# Tuning a minibinder against an ArsR/SmtB family regulator

The target is a transcription factor of the ArsR/SmtB metalloregulator family. The site is a set of strands and neighbouring loops near its C-terminal end, addressed by a 69-residue helical binder. All structures and binding changes here are computational predictions, not experimental observations.

Target: MKTTTQVQGSTAVVSASASAPAPGPATAVEQPHNEPGSESGSTRDAVIRCLLERPASAATIAVRLGISAAGVRRHLEVLADEHAVVGREIPVAGPRGRGRPAKEYRLTDIGRSRLPHAYDTLAADAIAYLAEVGGDEAVTAFARRRAEELVRTRRAELDATPDQAGRVAILRDALTDAGFSASVADVNGGSQLCQHHCPVAHVAVEYPQLCQAELEVFAEVVGSHAQRLATIARGDSFCTTFVPGAAGSGTLHTQAVSDKATETGRITS

Starting binder: SPEEREKRRLLRQILRTLQEAAKDPDFQEMMRRYGFSSPEAIVDDIKDATVDELRGFLAYYRDMAKEFQ

Modelled complex:
């Protein structure tokens, strides 16, 4: 007898926008990153930090770190193969032929991304401050504004595309442009939009309003209700959003739901 | 109204489908991980959807329920 219409009719806000049990202490969330067994990685990090201060030769880095130039060059070769540094030859002052040409290395954007970064922490601190000065409404408004920005550059395409399948495809492309690596599968009852990477996952763990605002914008963009049961921020392999639509005949993508679901027996049939 | 009766019928079918799936611990974990406390909360989230949308949700959740047996 729990089917009272009151439960169905009067509490429309039980879900996505208000019910997010989100605002736990951001700093309490686990982050199991120590530098386990990274003595070579520790030297690698030290080389990177030297190059952060300024471009430098292998010899200069070796003096700074108190290790052999050959060791430094080995790390630099690995980093160059990974596109984390680039080297260029620089003129040798003084008499020609005095030793081999010097090579100066600098970090690329890829190399800078390997440093410990505080961007996730700074973003979480900024959102915590928004909550202090403007309450939950300010956080929700920020999350909404960010979610709208994900599709902003494609609004003209969306407005020109009346069919739902086309709008879902434009949304996929907008999310991929923003770093989510999105895909769409036809399934029974509609489409399943998957996000295989979340570039803000660490912040979204602390502030699920970010994910909720995405879902609201997705629903508006595609012109229907949409529902999500899996997000990377909550520990799933990828985010899934179902968009009801023209009847699809595709098979449900089980990995979009959970890897655990595929282990509980007859998942594929 | 006839439309409203059809929506209630579809919502009841979706709820039964989700309640059966929720007997599986893996489905319960998926639901809790996202933040839905129950199958009723999932249905409440879509209670204002159109009849055509609810038919899509029913088909989707019926297929999903087959994965959780």
């Amino acid at each position: 007898m729990k089917t009272t219409t009151q439960v169905q009719g009067s509490t429309a806000v039980v879900s996505a926008s208000a019910s997010a049990p989100a605002p736990g202490p951001a700093t309490a969330v686990e982050q199991p990153h120590n530098e386990p067994g990274s003595e070579s990685g520790s030297t690698r990090d030290a080389v990177i930090r030297c190059l952060l201060e300024r471009p430098a030769s292998a010899a200069t880095i070796a003096v700074r770190l108190g290790i052999s130039a050959a060791g430094v060059r080995r790390h630099l070769e690995v980093l160059a193969d990974e596109h984390a540094v680039v080297g260029r030859e620089i003129p040798v002052a003084g008499p020609r032929g005095r030793g081999r040409p010097a090579k100066e290395y600098r970090l690329t954007d890829i190399g800078r991304s390997r440093l410990p970064h505080a961007y996730d922490t700074l973003a979480a601190d900024a959102i915590a401050y928004l909550a202090e000065v403007g309450g939950d409404e300010a956080v929700t408004a920020f999350a909404r504004r960010r979610a709208e920005e994900l599709v902003r550059t494609r609004r003209a395409e969306l407005d020109a595309t009346p069919d739902q399948a086309g709008r879902v495809a434009i949304l996929r492309d907008a999310l991929t442009d923003a770093g989510f690596s999105a895909s769409v599968a036809d399934v029974n009852g509609g489409s399943q939009l998957c996000q295989h990477h979340c570039p803000v996952a660490h912040v979204a763990v602390e502030y699920p309003q970010l994910c909720q605002a995405e879902l609201e914008v997705f629903a508006e963009v595609v012109g229907s209700h949409a529902q999500r049961l899996a997000t990377i921020a909550r520990g799933d392999s990828f985010c899934t959003t179902f968009v009801p639509g023209a009847a699809g005949s595709g098979t449900l993508h089980t990995q979009a739901v959970s890897d655990k679901a595929t282990e509980t027996g007859r998942i594929t049939s | 109204s006839p439309e409203e009766r059809e929506k209630r019928r579809l919502l009841r079918q979706i709820l039964r489908t989700l309640q059966e799936a929720a007997k599986d611990p893996d489905f319960q974990e998926m639901m809790r991980r996202y933040g839905f406390s129950s199958p009723e909360a999932i249905v409440d989230d879509i209670k204002d959807a159109t009849v055509d949308e609810l038919r899509g949700f029913l088909a989707y959740y019926r297929d999903m329920a087959k994965e959780f047996q």

Each variant is compared with the parent, meaning the best design so far. Mutations are always in the binder, and target residues are identified as such.

## 1. Asp26 to Leu, Glu53 to Ser

Asp26 only grazes the target. Glu53 hydrogen-bonds to the side chain and backbone of target His225 and packs against target Ser224 and Pro244.

Scoring this pair suggests poorer binding. Leu26 makes no stable contact, and Ser53 keeps only target Pro244, probably being too short to reach the histidine.

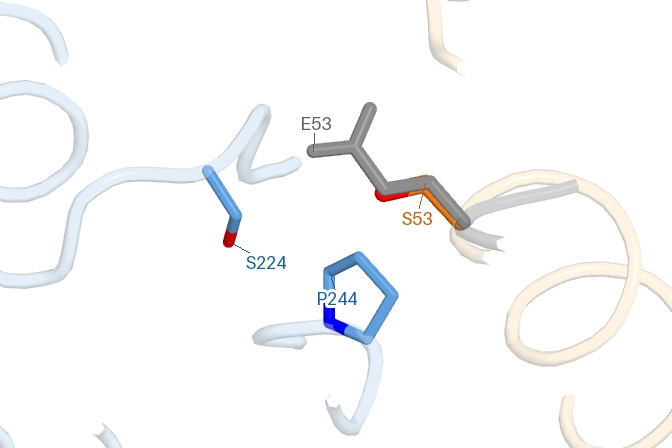
Glu53 to Ser near target Ser224 and Pro244, with the old side chain gray, the new one orange and target residues blue. These views use one predicted model apiece and draw its polar contacts as dashes; the text follows the consensus of the predictions, so the two can differ.

## 2. Met30 to Tyr, Arg33 to Lys

Met30 rests on target Leu229. Arg33 lies against target Arg234 and Gly235 and forms a salt bridge with target Asp236.

The model points to much weaker binding. Lys33 keeps only the salt bridge, Tyr30 finds no partner, and the binder's Tyr34 and Phe36 lose contacts. Preserving the charge appears insufficient when the surrounding packing goes.

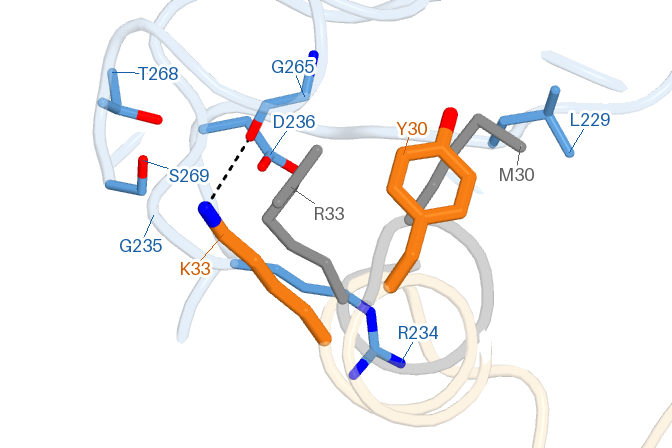
Met30 to Tyr and Arg33 to Lys, with target Leu229, Arg234 and Asp236.

## 3. Asp24 to Ser, Tyr34 to Arg, Pro39 to Ala

Of these, only Tyr34 holds the target, at its Arg228, Leu229 and Thr231.

The predicted effect on binding is negative. Arg34 packs on target Leu229 and hydrogen-bonds to its backbone, but loses the other two residues. A flexible, charged chain may cover this patch less well than a ring.

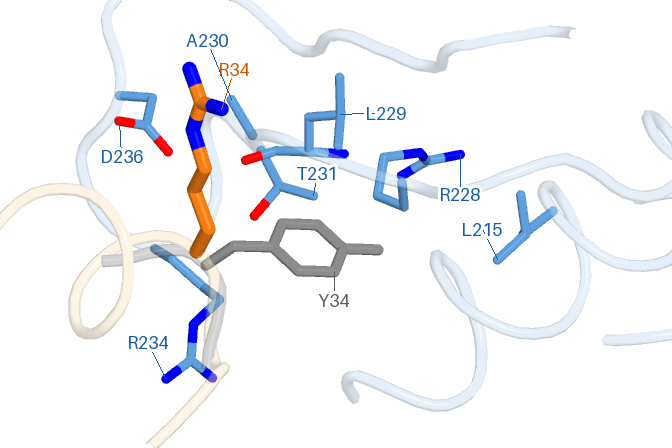
Tyr34 to Arg, with target Arg228, Leu229 and Thr231.

## 4. Glu53 to Met, Phe68 to Ser

Glu53 supplies its hydrogen bonds to target His225, while Phe68 just brushes target Ile267.

Scoring suggests far poorer binding. Met53 still packs against target Ser224 and Pro244 but cannot replace the carboxylate's bonds, so length alone seems inadequate. Ser68 makes no stable contact and may share the blame.

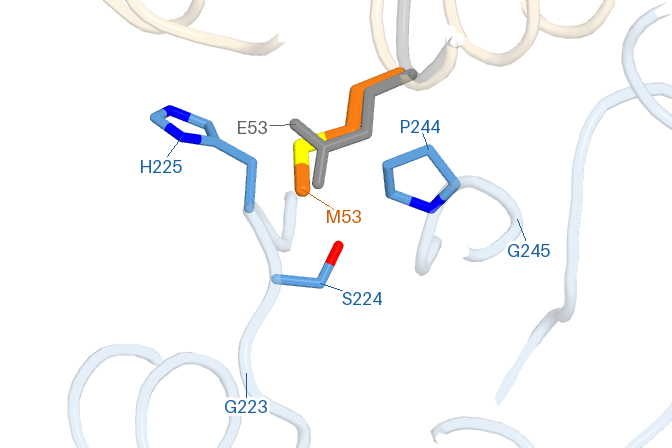
Glu53 to Met, with target Ser224, His225 and Pro244.

## 5. Tyr34 to Trp, Glu67 to Leu

Tyr34 covers target Arg228, Leu229 and Thr231. Glu67 skims target Leu252 and Thr254.

The model predicts improved binding, and this becomes the parent. Trp34 packs against target Leu229 and Ala230, with a backbone hydrogen bond to target Arg234, and the binder's Tyr60 now reaches that leucine too. Leu67 has no stable contact. The larger ring plausibly suits the nonpolar patch, though neither mutation is tested alone.

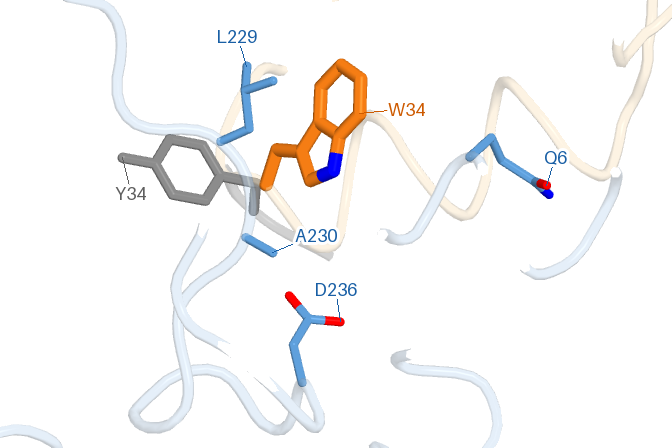
Tyr34 to Trp, with target Leu229 and Ala230.

## 6. Ile42 to Val, Tyr61 to Phe, Leu67 to Gln

Ile42, through its backbone, and Tyr61 both hydrogen-bond to target Gln227. Leu67 has no steady partner.

The computed effect is strongly negative. Both bonds disappear, and Gln67 only grazes target Arg266. Phe lacks the hydroxyl, while Val probably loses its bond through a shift in the binder's position.

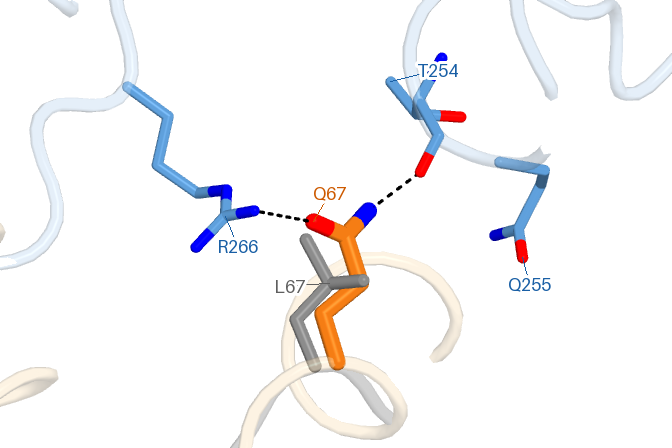
Leu67 to Gln, with target Thr254, Gln255 and Arg266.

## 7. Asp26 to Ala, Leu67 to Met, Phe68 to Leu

None of the three holds the target steadily in this parent.

Scoring suggests much poorer binding. The replacements make no stable contacts either, but the binder shifts, and its Ile42 and Ile46 release target Gln227. The local contacts do not explain that movement.

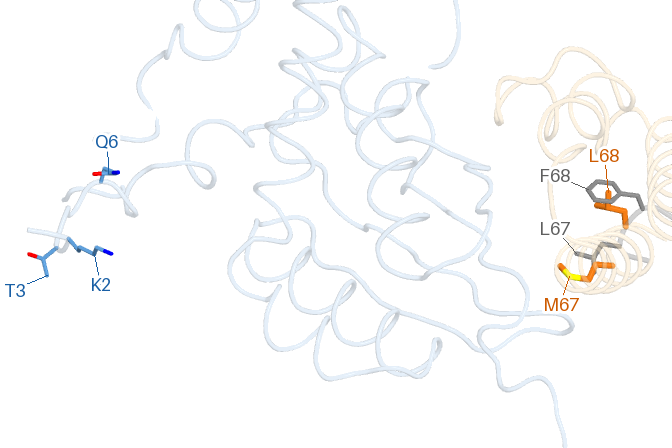
Leu67 to Met and Phe68 to Leu, with target Lys2, Thr3 and Gln6.

## 8. Asp45 to Leu, Glu53 to Thr

Asp45 hydrogen-bonds to target His225 and Gln227, and Glu53 to target Ser224 and His225.

The model predicts severely impaired binding. All those bonds vanish: Leu45 meets target Val14 instead, and Thr53 merely packs against target His225 and Pro244. This polar stretch likely needs hydrogen-bonding partners that can reach it.

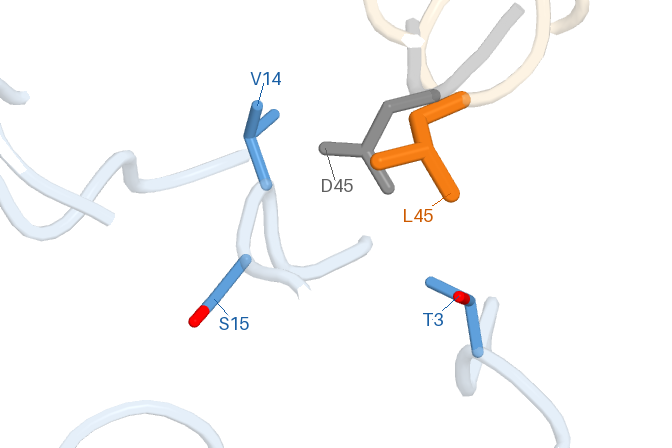
Asp45 to Leu, with target Thr3, Val14 and Ser15.

## 9. Asp24 to Asn, Glu29 to Arg, Val51 to Ala

All three residues lack stable target contacts.

The predicted effect is positive, making this the new parent. The binder shifts, but the new residues also stay clear of the target, so their contacts offer no explanation. A more positive net charge or altered helix packing might contribute.

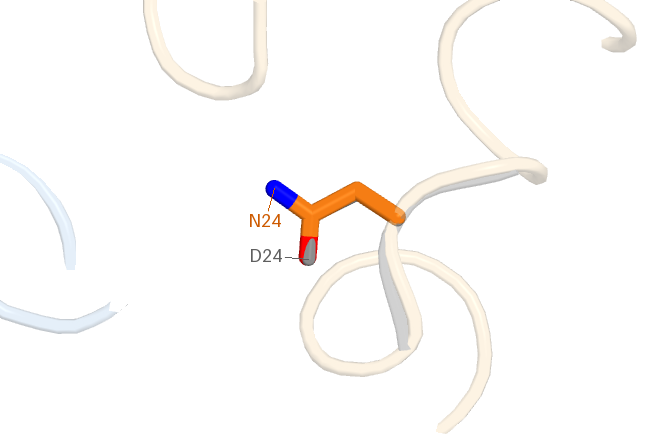
Asp24 to Asn, with no target residue close enough to draw.

## 10. Arg29 to Glu, Trp34 to Tyr, Leu67 to Glu

These restore three starting residues. Arg29 has no partner, Trp34 covers target Leu229 and Ala230, and Leu67 now rests on target Val257.

Scoring suggests far weaker binding. Tyr34 regains its original contacts, but target Ala230 is released and Glu67 leaves the valine. Lost nonpolar packing is a plausible cause, as is the added negative charge.

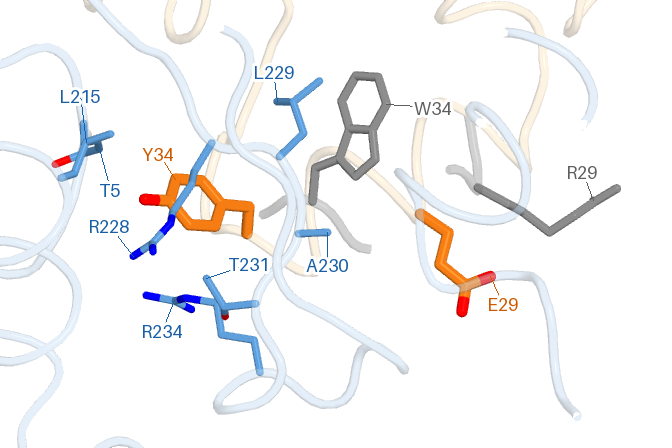
Trp34 to Tyr and Arg29 to Glu, with target Arg228, Leu229, Ala230 and Thr231.

## 11. Gly56 to Val, Phe57 to Leu, Asp63 to Asn

Gly56 lightly touches target Asn188, Gly189, Phe242 and Pro244. Phe57 packs against target His225, Gln227, Phe242 and Pro244, and Asp63 hydrogen-bonds to target Asn188.

Modelled binding is greatly impaired. No reliable bound arrangement emerges, so new contacts cannot be assigned. Valine may crowd the space that glycine leaves, while leucine may underfill the ring's place.

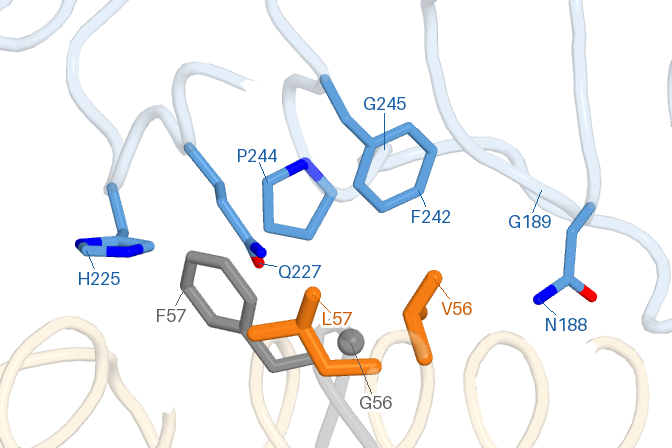
Gly56 to Val and Phe57 to Leu, with target Gly189, His225, Phe242 and Pro244.

## 12. Phe57 to Val, Ala59 to Lys, Phe68 to Ser

Phe57 sits among target His225, Gln227, Phe242 and Pro244. Ala59 touches target Asn188, and Phe68 grazes target Ala256.

The expected effect on binding is strongly negative. Val57 retains only target Pro244, Lys59 adds target Gly189, and Ser68 has no partner. Losing the central ring is the likeliest cause.

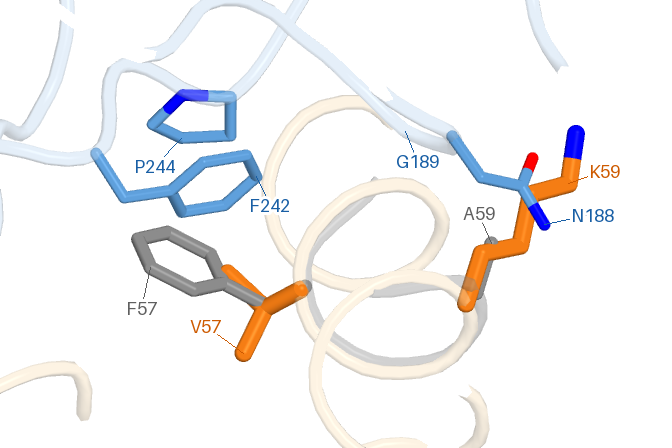
Phe57 to Val and Ala59 to Lys, with target Asn188, Gly189, Phe242 and Pro244.

## 13. Phe57 to Tyr, Tyr61 to His

Phe57 occupies that same central spot, and Tyr61 hydrogen-bonds to target Gln227.

Scoring suggests roughly unchanged binding, so the parent stays. Tyr57 preserves the packing and adds hydrogen bonds to target His225 and the backbone of target Ala226 and Gln227. His61 keeps the glutamine bond. The new bonds may only offset the cost of burying a hydroxyl, or the binder's Asp45 losing its bond to the histidine.

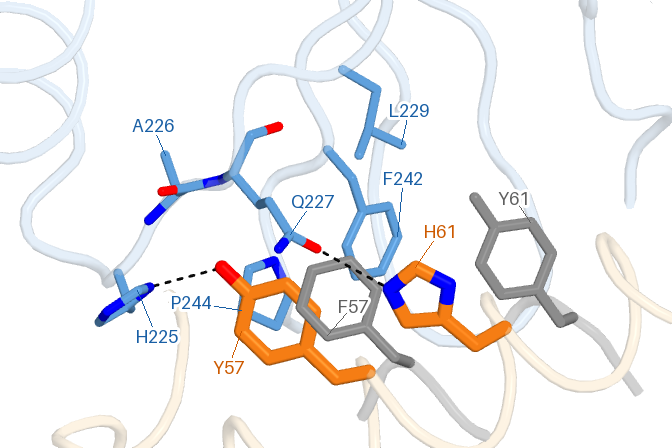
Phe57 to Tyr and Tyr61 to His, with target His225, Ala226, Gln227 and Phe242.

## 14. Phe36 to Lys, Gly56 to Ala

Phe36 skims target Gln227, Arg228 and Leu229, while Gly56 lies near target Gly189 and Pro244.

The model predicts impaired binding. Ala56 packs against both neighbours, and Lys36 only brushes target Arg228. Even a methyl may crowd position 56, or the lysine may be unwelcome beside an arginine.

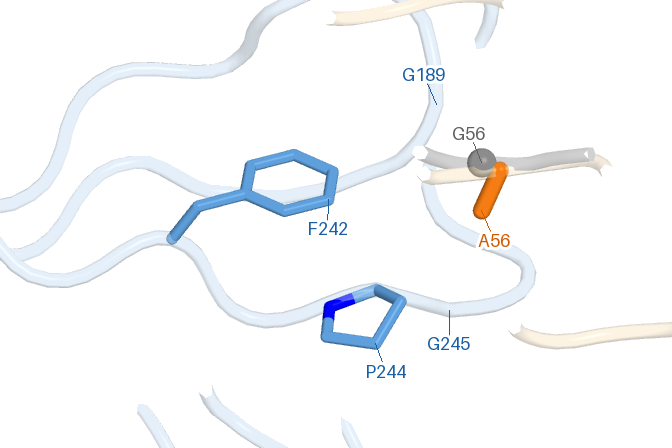
Gly56 to Ala, with target Gly189, Phe242 and Pro244.

## 15. Met30 to Glu, Trp34 to Tyr, Leu67 to Glu

Met30 rests on target Ala256, Trp34 on target Leu229 and Ala230, and Leu67 on target Val257.

The predicted effect is strongly negative. Tyr34 keeps the packing but not the backbone bond to target Arg234, and neither glutamate makes a stable contact. Carboxylates are probably poor partners for these small nonpolar residues.

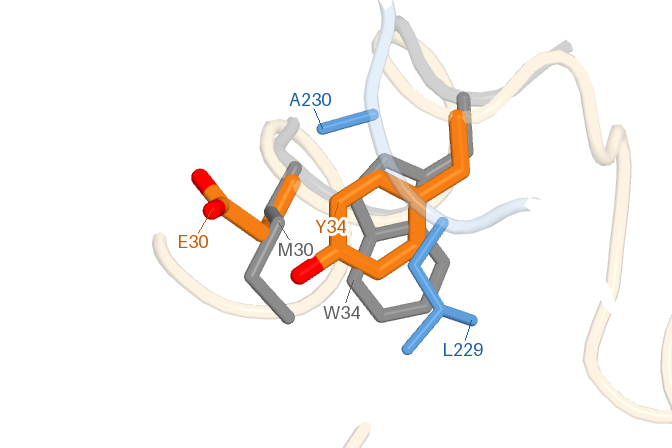
Trp34 to Tyr and Met30 to Glu, with target Leu229 and Ala230.

## 16. Arg33 to Leu, Ile42 to Leu, Asp45 to Phe

Arg33 forms the salt bridge with target Asp236. Ile42 and Asp45 hydrogen-bond to target Gln227, and Asp45 also to target His225.

Scoring suggests far poorer binding. Leu33 keeps a backbone bond to target Arg234 but loses the salt bridge. Leu42 grazes target Gln227 and Phe45 packs against it, neither forming a hydrogen bond. Nonpolar contact seems a poor substitute here.

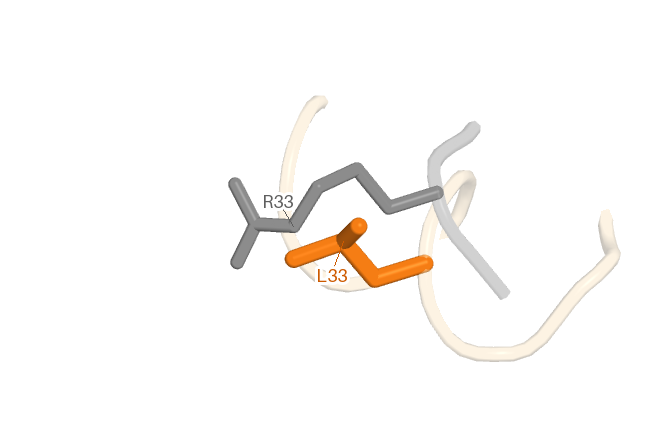
Arg33 to Leu, with no target residue close enough to draw.

## What the predictions favor

The best design is variant 9, which carries Asp24 to Asn, Glu29 to Arg, Tyr34 to Trp, Val51 to Ala and Glu67 to Leu. It is predicted to bind far better than the start, with a confidently modelled interface.

Final binder: SPEEREKRRLLRQILRTLQEAAKNPDFQRMMRRWGFSSPEAIVDDIKDATADELRGFLAYYRDMAKLFQ

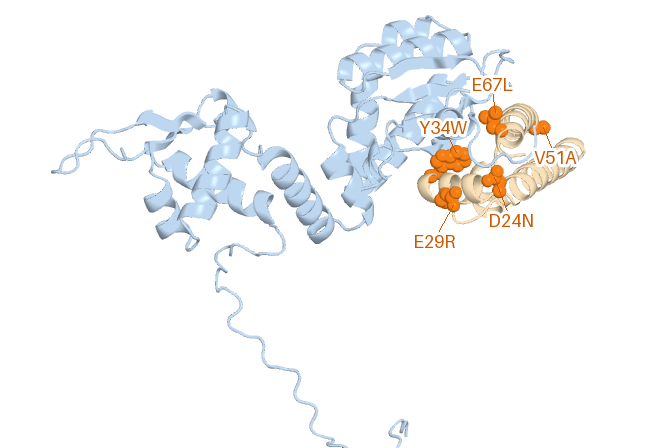
The final complex, with the target pale blue, the binder pale orange and mutated side chains as orange spheres.

Every variant combines mutations, so individual preferences are inferences. The predictions favor an aromatic ring, Phe or Tyr, at binder position 57, against target His225, Gln227, Phe242 and Pro244, with glycine beside it at 56. Target His225 and Gln227 appear to want a hydrogen-bond network from the binder's Asp45, Glu53, Ile42 backbone and Tyr or His at 61.

Around that centre, the favored binder has Trp34 on target Leu229 and Ala230, Arg33 paired with target Asp236, and nonpolar Met30 and Leu67 on target Ala256 and Val257. Its Tyr60 and Asp63 hydrogen-bond to target Gln192 and Asn188, respectively, though Tyr60 is never varied.

The predictions argue against aliphatic residues at 57, added bulk at 56, shorter or nonpolar side chains at 53, hydrophobes at 45, and acids at 30 and 67. Treat positions outside the interface with care too, since changing them can move predicted binding either way.